Interviewer: How does an antibody grip a surface where greasy side chains lie among charged ones? It must cover the former without stranding the latter away from water or a partner. That is the problem on this bacterial mRNA interferase, a RelE/StbE family toxin from a type II toxin-antitoxin system.

The target sequence: MTASFTLRFRKQYQKLSKHRQAKFDKQLAFLLSNLRHPSLRAKKYDEAQDIWQARVDDDYRFYFKIQGDLYILLSIIPHPK

The starting antibody Fv: VH: QVQLQESGPGLVKPSETLSLTCTVSGFSVSDYPWHWVRQAPGKGLEWLGVILNDEIRNYNTPFTSRLTISVDTSKNQFSLKLSSVTAADTAVYYCARQLFMAFDHWGQGTLVTVSS VL: EIVLTQSPDFQSVTPKEKVTITCRASQSVDKALHWYQQKPDQSPKLLIKHADILESGIPSRFSGSGSGTDFTLTINSLEAEDAATYYCQQSFAYPWTFGQGTKLEIK

Structure prediction before any mutation:
């Protein structure tokens, strides 16, 4: 699997603390290896647009689409309560 | 203030195993993917492989049978073993940290010479 | 394997000139292309990540552009300290690969 990052994702990532950037990078490595890695808690978020959600940490989630062997990273934002 | 320091023997005999350690300071070795990159004298950079924890490894294709990358969390280190070396393995060896798919920190490099 | 081809291999340049270095990928790497500077007897240093994001602490005279297969590193007003070898690197697919390097010297 490979990854692509949207402009919105790249901008959001750059605003994160170094600590949260590291947590996402670890989660991305898990995603590229195994979508079902338990740490990700990956699930469909929007059935109509086939958008997935996965965990960064308690406070943040990231969102992506799957196109063949490519993950398209759309956004990384705080988790709604 | 991430600091990476390569260490190991500077001279290795042909057919033996090259063994290097990278000591990580300032962060936990468990928190990032870590890479080995080498550079033969007067040549370009060559990616060898990556490790994240003891779970994820990828090695460059020519090295899959000879290369082992390992992590030791108790010493905050990761290591490289390259078996059956020849003179072609003479190079400066760098350890590097991955952040956002790029190498944002590098060790100072250590020259390993393979010679009889 | 994705091959990265840099151009030129070598360039002798005058201070304050604009310098352009290109990197061409054998297949699309999207924006997963990064630029490094390596001075003699030193480790590489990250300059540009993801084609066009300037790394913190790098002078603004450095910039990057491109997507897909064609990428450019630009130094808008060359300084003497910029004499170095420059490498592109892709992180789109394993194995990760580097370009062959572009050496800049000062006239």
């Amino acid at each position: 699997m490979t990854a692509s990052f949207t402009l919105r994702f790249r901008k959001q990532y750059q605003k994160l603390s170094k600590h949260r950037q590291a947590k996402f990078d670890k989660q991305l490595a898990f995603l590229l290896s195994n979508l079902r890695h338990p740490s990700l808690r990956a699930k469909k978020y929007d059935e109509a647009q086939d958008i997935w959600q996965a965990r960064v940490d308690d406070d943040y989630r990231f969102y992506f689409k799957i196109q063949g062997d490519l993950y398209i990273l759309l956004s990384i934002i705080p988790h709604p309560k | 203030q991430v600091q990476l320091q390569e260490s190991g023997p500077g001279l290795v005999k042909p057919s033996e195993t090259l063994s290097l350690t990278c000591t990580v300071s300032g962060f936990s070795v468990s928190d990032y993917p870590w890479h080995w990159v080498r550079q033969a004298p007067g040549k370009g950079l060559e990616w060898l492989g990556v490790i994240l924890n003891d779970e994820i490894r990828n090695y460059n294709t020519p090295f899959t049978s000879r290369l082992t990358i390992s992590v030791d969390t108790s010493k905050n280190q990761f290591s490289l073993k390259l078996s059956s070396v020849t003179a072609a393995d003479t190079a400066v060896y760098y350890c590097a940290r991955q952040l956002f798919m790029a190498f944002d920190h590098w060790g100072q490099g250590t020259l390993v010479t393979v010679s009889s | 394997e994705i091959v990265l081809t840099q151009s030129p291999d070598f360039q002798s340049v005058t201070p304050k000139e604009k310098v352009t270095i290109t990197c061409r990928a054998s297949q699309s790497v999207d924006k997963a292309l990064h630029w490094y500077q390596q001075k003699p007897d030193q480790s590489p240093k990250l300059l540009i990540k993801h084609a066009d994001i300037l790394e913190s602490g790098i002078p603004s005279r450095f910039s990057g552009s491109g997507s897909g297969t064609d990428f450019t590193l630009t130094i808008n007003s060359l300084e003497a300290e910029d004499a170095a070898t420059y490498y592109c690197q892709q992180s789109f697919a394993y194995p990760w690969t580097f370009g062959q390097g572009t050496k800049l010297e000062i006239k």

Designer: Every structure and outcome here comes from computational prediction, with no assay behind it. Numbering runs sequentially along each chain and follows no antibody scheme.

Interviewer: The opening round is light-chain K31E, in CDR-L1, where the lysine sits near the target's similarly charged R10. Does it make a weaker binder?

Designer: Yes, weaker, as predicted. The glutamate contacts target S4, F5 and R10 and hydrogen-bonds to the F5 backbone. Those contacts look favorable and don't explain the loss. The starting design remains the current lead.

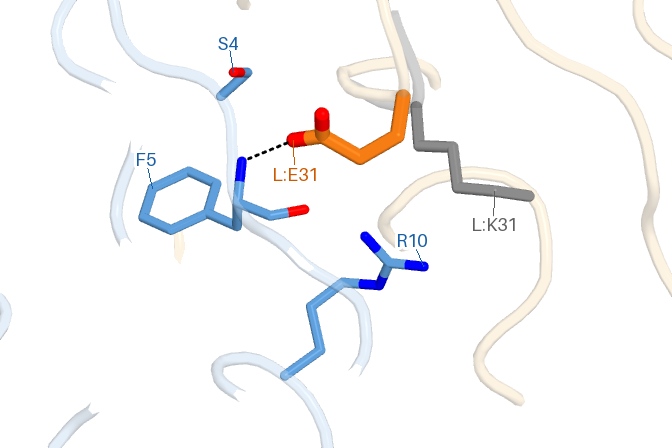
Light-chain K31E beside target S4, F5 and R10, with the old side chain gray, the new one orange and target residues blue. The close-ups each come from a single predicted structure, whose polar contacts are dashed; the description keeps to bonds found in a majority of the models.

Interviewer: Suppose we swap in heavy-chain L52W and E55S, in CDR-H2. The leucine rests against target K26, while the glutamate grazes F30 and H37. An upgrade?

Designer: No, a large predicted downgrade, with no reliable placement of the antibody. Tryptophan may be too bulky here, but neither substitution can be blamed alone.

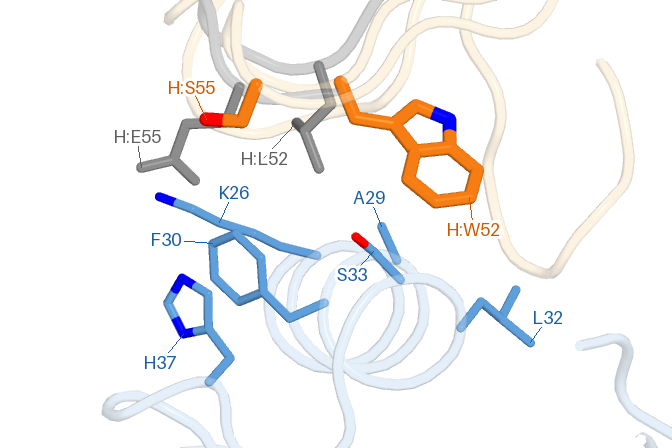
Heavy-chain L52W and E55S with target K26, F30 and H37.

Interviewer: How does binding shift, if at all, with heavy-chain D31I? This CDR-H1 aspartate only brushes target A22.

Designer: It shifts downward in the model. Isoleucine settles against A22, but heavy-chain S30 loses its backbone hydrogen bond to target K26, and light-chain F92 leaves target L70. Those losses may outweigh the small hydrophobic gain.

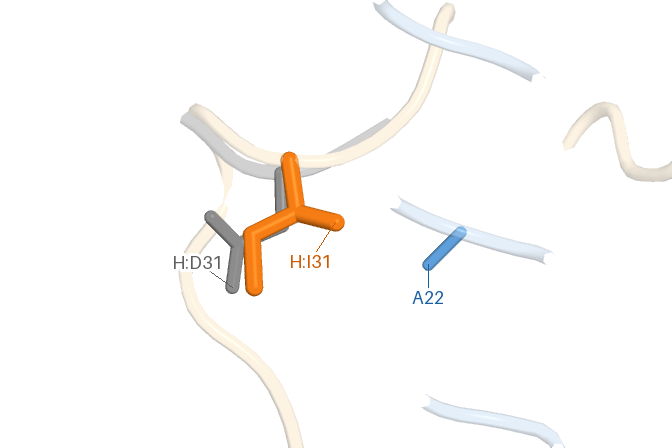
Heavy-chain D31I with target A22.

Interviewer: Heavy-chain F100, in CDR-H3, contacts target F5 and Y13, and its backbone hydrogen-bonds to D25. Light-chain I53, in CDR-L2, lies against target R10. What is your estimate for F100Q with I53S?

Designer: The pair weakens binding greatly, by this estimate, leaving no trustworthy bound arrangement. I suspect the loss of aromatic packing, though the serine could contribute.

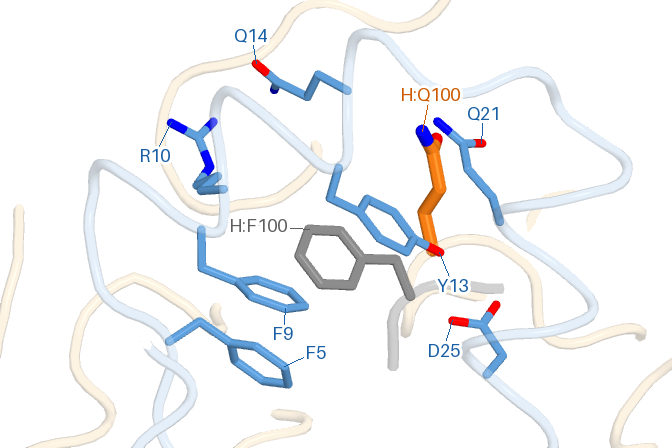
Heavy-chain F100Q with target F5, Y13 and D25.

Interviewer: Neighboring heavy-chain M101 nestles against target F5 and L28. Does M101N make a weaker binder?

Designer: Yes, far weaker, the prediction says. Asparagine scarcely reaches either residue. A short polar amide probably cannot cover this hydrophobic patch as flexible methionine does.

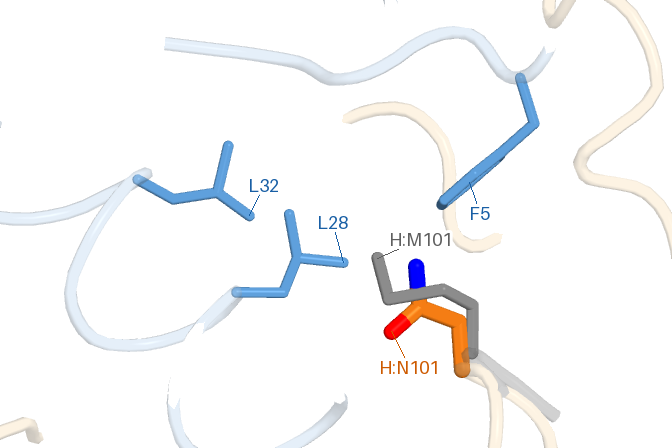
Heavy-chain M101N with target F5, L28 and L32.

Interviewer: Back to light-chain K31, near target R10. Would K31Y be an upgrade?

Designer: No, more of a wash in the model, so lysine stays. Tyrosine skims R10, light-chain I53 loses its packing there, and heavy-chain R97 nears the target's positive K18. Neither replacement helps, suggesting that repulsion from the lysine costs little.

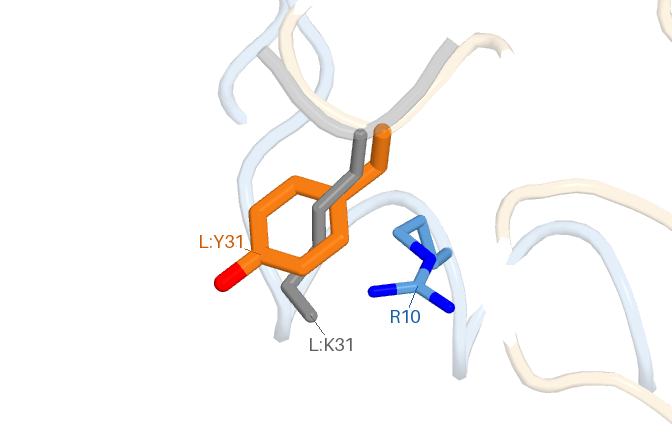
Light-chain K31Y with target R10.

Interviewer: How does binding shift with light-chain I53D, replacing the isoleucine that leans on target R10?

Designer: It isn't predicted to shift appreciably. Aspartate forms a salt bridge with R10, and heavy-chain F100 adds contacts with target F9 and R10. Charge pairing may just offset the lost packing and the cost of shedding water. Isoleucine stays.

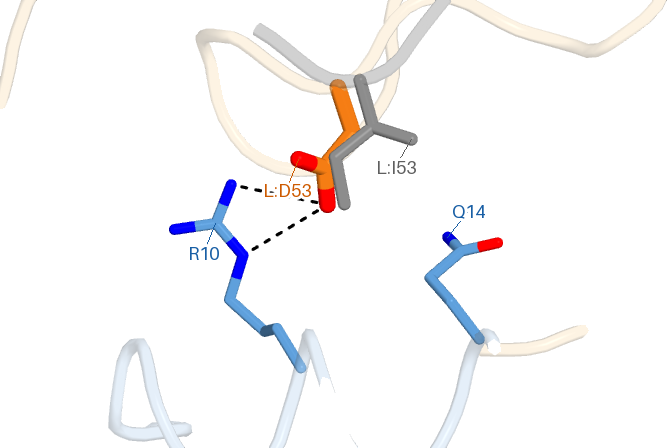
Light-chain I53D with target R10 and Q14.

Interviewer: Light-chain F92, in CDR-L3, spans target T2 and L70. Does F92L strengthen, weaken or preserve binding?

Designer: Weakens, by this estimate. Leucine keeps T2 but loses L70, although heavy-chain F100 gains target F9. The ring's reach across these strands seems to matter.

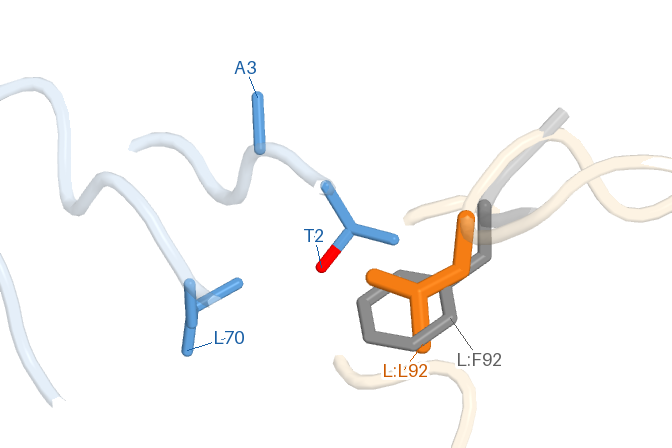
Light-chain F92L with target T2, A3 and L70.

Interviewer: Light-chain A32, in CDR-L1, has no consistent contact with the target. Does A32L make a weaker binder?

Designer: No, a stronger one, as computed. Leucine reaches target F5, and heavy-chain F100 gains contact with target R10. The larger side chain probably fills space beside the F5 ring that alanine leaves empty. A32L enters the current lead.

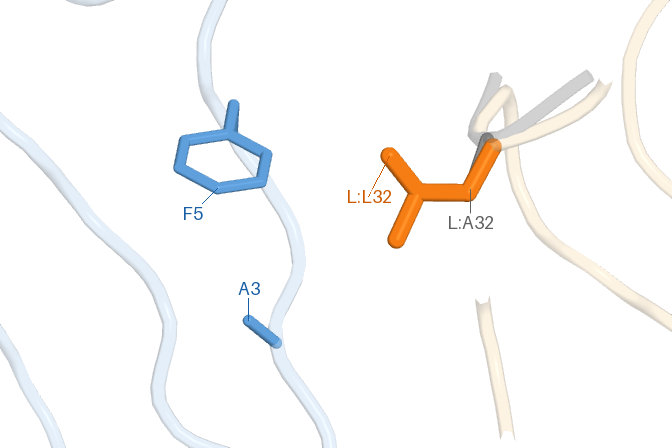
Light-chain A32L with target A3 and F5.

Interviewer: Suppose we add heavy-chain L99S and light-chain A93S, both in CDR3 loops. The leucine only grazes target Y13, K18, Q21 and D25, and the alanine brushes T2. An upgrade?

Designer: Yes, a predicted upgrade, and both carry forward. Heavy-chain S99 hydrogen-bonds to target D25, while light-chain S93 makes no lasting contact. Heavy-chain M101 also reaches target L32, and light-chain F92 gains a backbone hydrogen bond to target T2. A small hydroxyl plausibly suits the acidic D25, but the credit belongs to the pair.

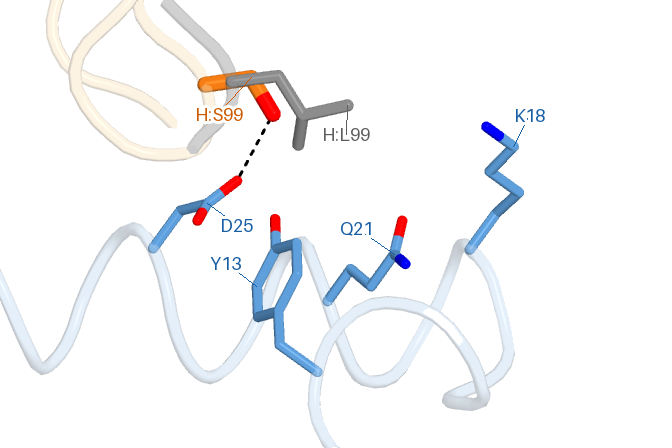
Heavy-chain L99S with target Y13, K18, Q21 and D25.

Interviewer: In CDR-H2, heavy-chain N53 lightly touches target K26, and heavy-chain I56 lies across target A29, F30 and S33. How does binding shift with N53E and I56F?

Designer: Downward, in the prediction. Glutamate forms a salt bridge with K26 and heavy-chain L52 gains A29, but phenylalanine retains only S33. The ring may fit this helix poorly, though the two effects aren't separated.

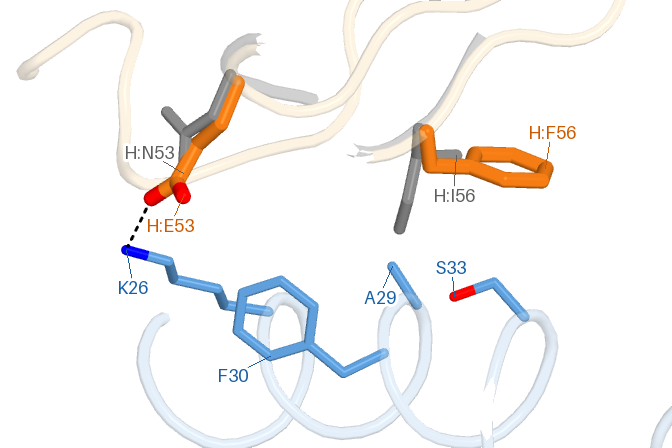
Heavy-chain I56F and N53E with target K26, A29, F30 and S33.

Interviewer: Light-chain D30, in CDR-L1, sits against target S4 and hydrogen-bonds to it. Your best estimate for D30T?

Designer: It weakens binding, by this estimate. Threonine keeps the contact without the hydrogen bond, and the backbone bond from light-chain F92 to target T2 also goes. A carboxylate seems the better partner for this serine.

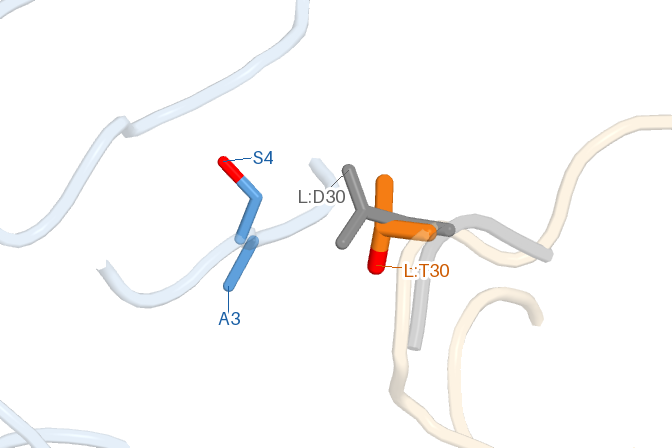
Light-chain D30T with target A3 and S4.

Interviewer: This round pairs heavy-chain I56V and S99L. The isoleucine covers target A29, F30 and S33, and the serine bonds to D25. Is the result a weaker binder?

Designer: Yes, weaker, as modelled. Valine hardly reaches those residues, and leucine cannot form the serine's hydrogen bond. Heavy-chain M101 loses target L32, and light-chain F92 its bond to target T2. Either substitution could be responsible.

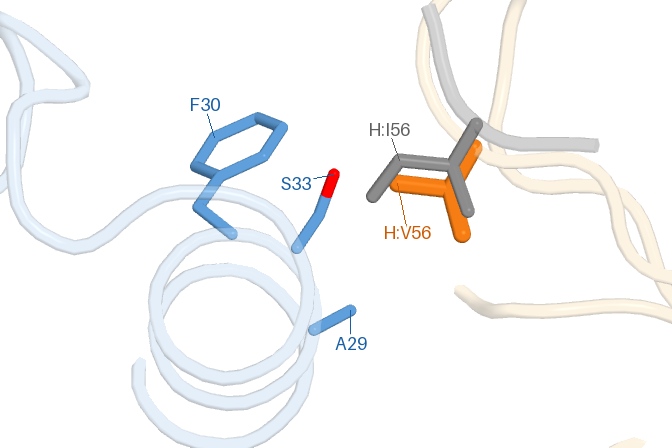
Heavy-chain I56V with target A29, F30 and S33.

Interviewer: Light-chain H50, in CDR-L2, rests against target F5 and R10. Would swapping in H50F be an upgrade?

Designer: No, a steep predicted downgrade. Phenylalanine keeps both contacts, but light-chain D52 loses its salt bridge to target R10, light-chain D30 its hydrogen bond to target S4, and heavy-chain M101 its contact with target L32. Histidine's smaller, polar ring may support the surrounding network.

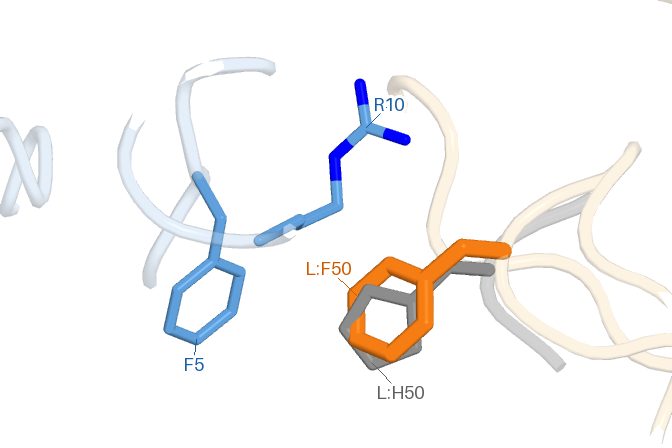
Light-chain H50F with target F5 and R10.

Interviewer: Heavy-chain P33, in CDR-H1, just brushes target A29. How does binding shift with P33L?

Designer: It shifts upward in the model, and P33L joins the current lead. Leucine now sits against A29. However, heavy-chain I56 loses target S33, heavy-chain S99 its bond to target D25, and heavy-chain M101 target L32. Better helix coverage or a freer backbone may compensate, but the contacts alone don't settle it.

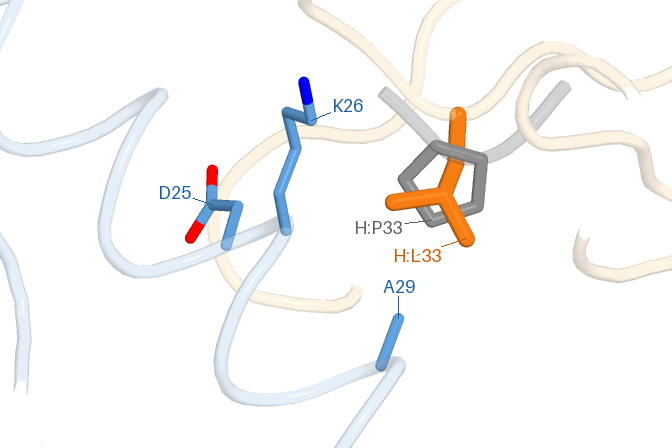
Heavy-chain P33L with target D25, K26 and A29.

Interviewer: Heavy-chain L52 now contacts target K26 and F30, while light-chain F92 spans target T2 and L70. Does L52I with F92L strengthen, weaken or preserve binding?

Designer: Weakens, by this estimate. Isoleucine moves to target A29, which heavy-chain I56 loses, while heavy-chain N53 meets F30 and hydrogen-bonds to K26. Light-chain L92 again misses L70. Since F92L hurts on its own earlier, L52I need not be at fault.

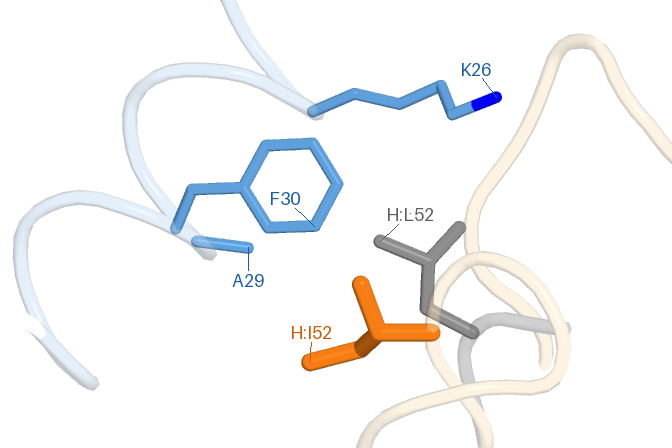
Heavy-chain L52I with target K26, A29 and F30.

Interviewer: Which design comes out best overall?

Designer: The one with light-chain A32L and A93S and heavy-chain P33L and L99S. It is predicted to bind far better than the start, with a confidently modelled interface.

Its sequence: VH: QVQLQESGPGLVKPSETLSLTCTVSGFSVSDYLWHWVRQAPGKGLEWLGVILNDEIRNYNTPFTSRLTISVDTSKNQFSLKLSSVTAADTAVYYCARQSFMAFDHWGQGTLVTVSS VL: EIVLTQSPDFQSVTPKEKVTITCRASQSVDKLLHWYQQKPDQSPKLLIKHADILESGIPSRFSGSGSGTDFTLTINSLEAEDAATYYCQQSFSYPWTFGQGTKLEIK

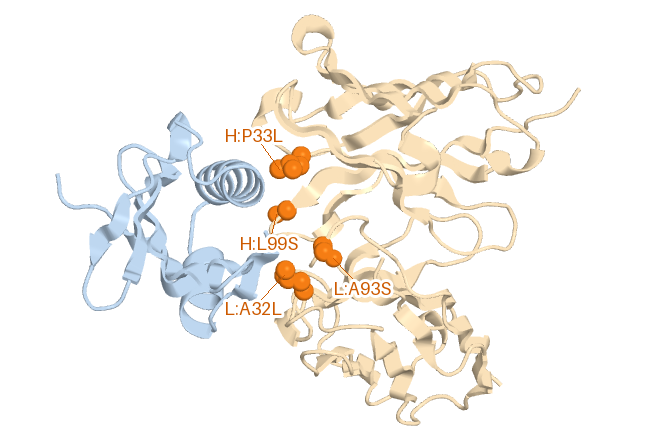
The final complex, with the target pale blue, the binder pale orange and side chains that differ from the start as orange spheres.

Interviewer: So what does this target want from a binder?

Designer: The predictions favor hydrophobic cover around target F5, from aromatic heavy-chain F100, flexible heavy-chain M101 and light-chain L32. Along the target helix bearing A29 and F30, they favor aliphatic heavy-chain L33, L52 and I56. On the strands, light-chain F92 supplies the reach to target L70.

Around that core, they favor polar light-chain residues: H50, D30 facing target S4, and D52 paired with target R10, although D52 itself goes untested. The serines at heavy-chain 99 and light-chain 93 are supported only as a pair.

They disfavor a short polar residue at heavy-chain 101, phenylalanine at light-chain 50, leucine at light-chain 92 and, less certainly, large aromatics in CDR-H2. Adding negative charge opposite target R10 or K26 brings no predicted gain in these rounds. The clearest gains come from placing leucine where a small side chain falls short of a hydrophobic target residue.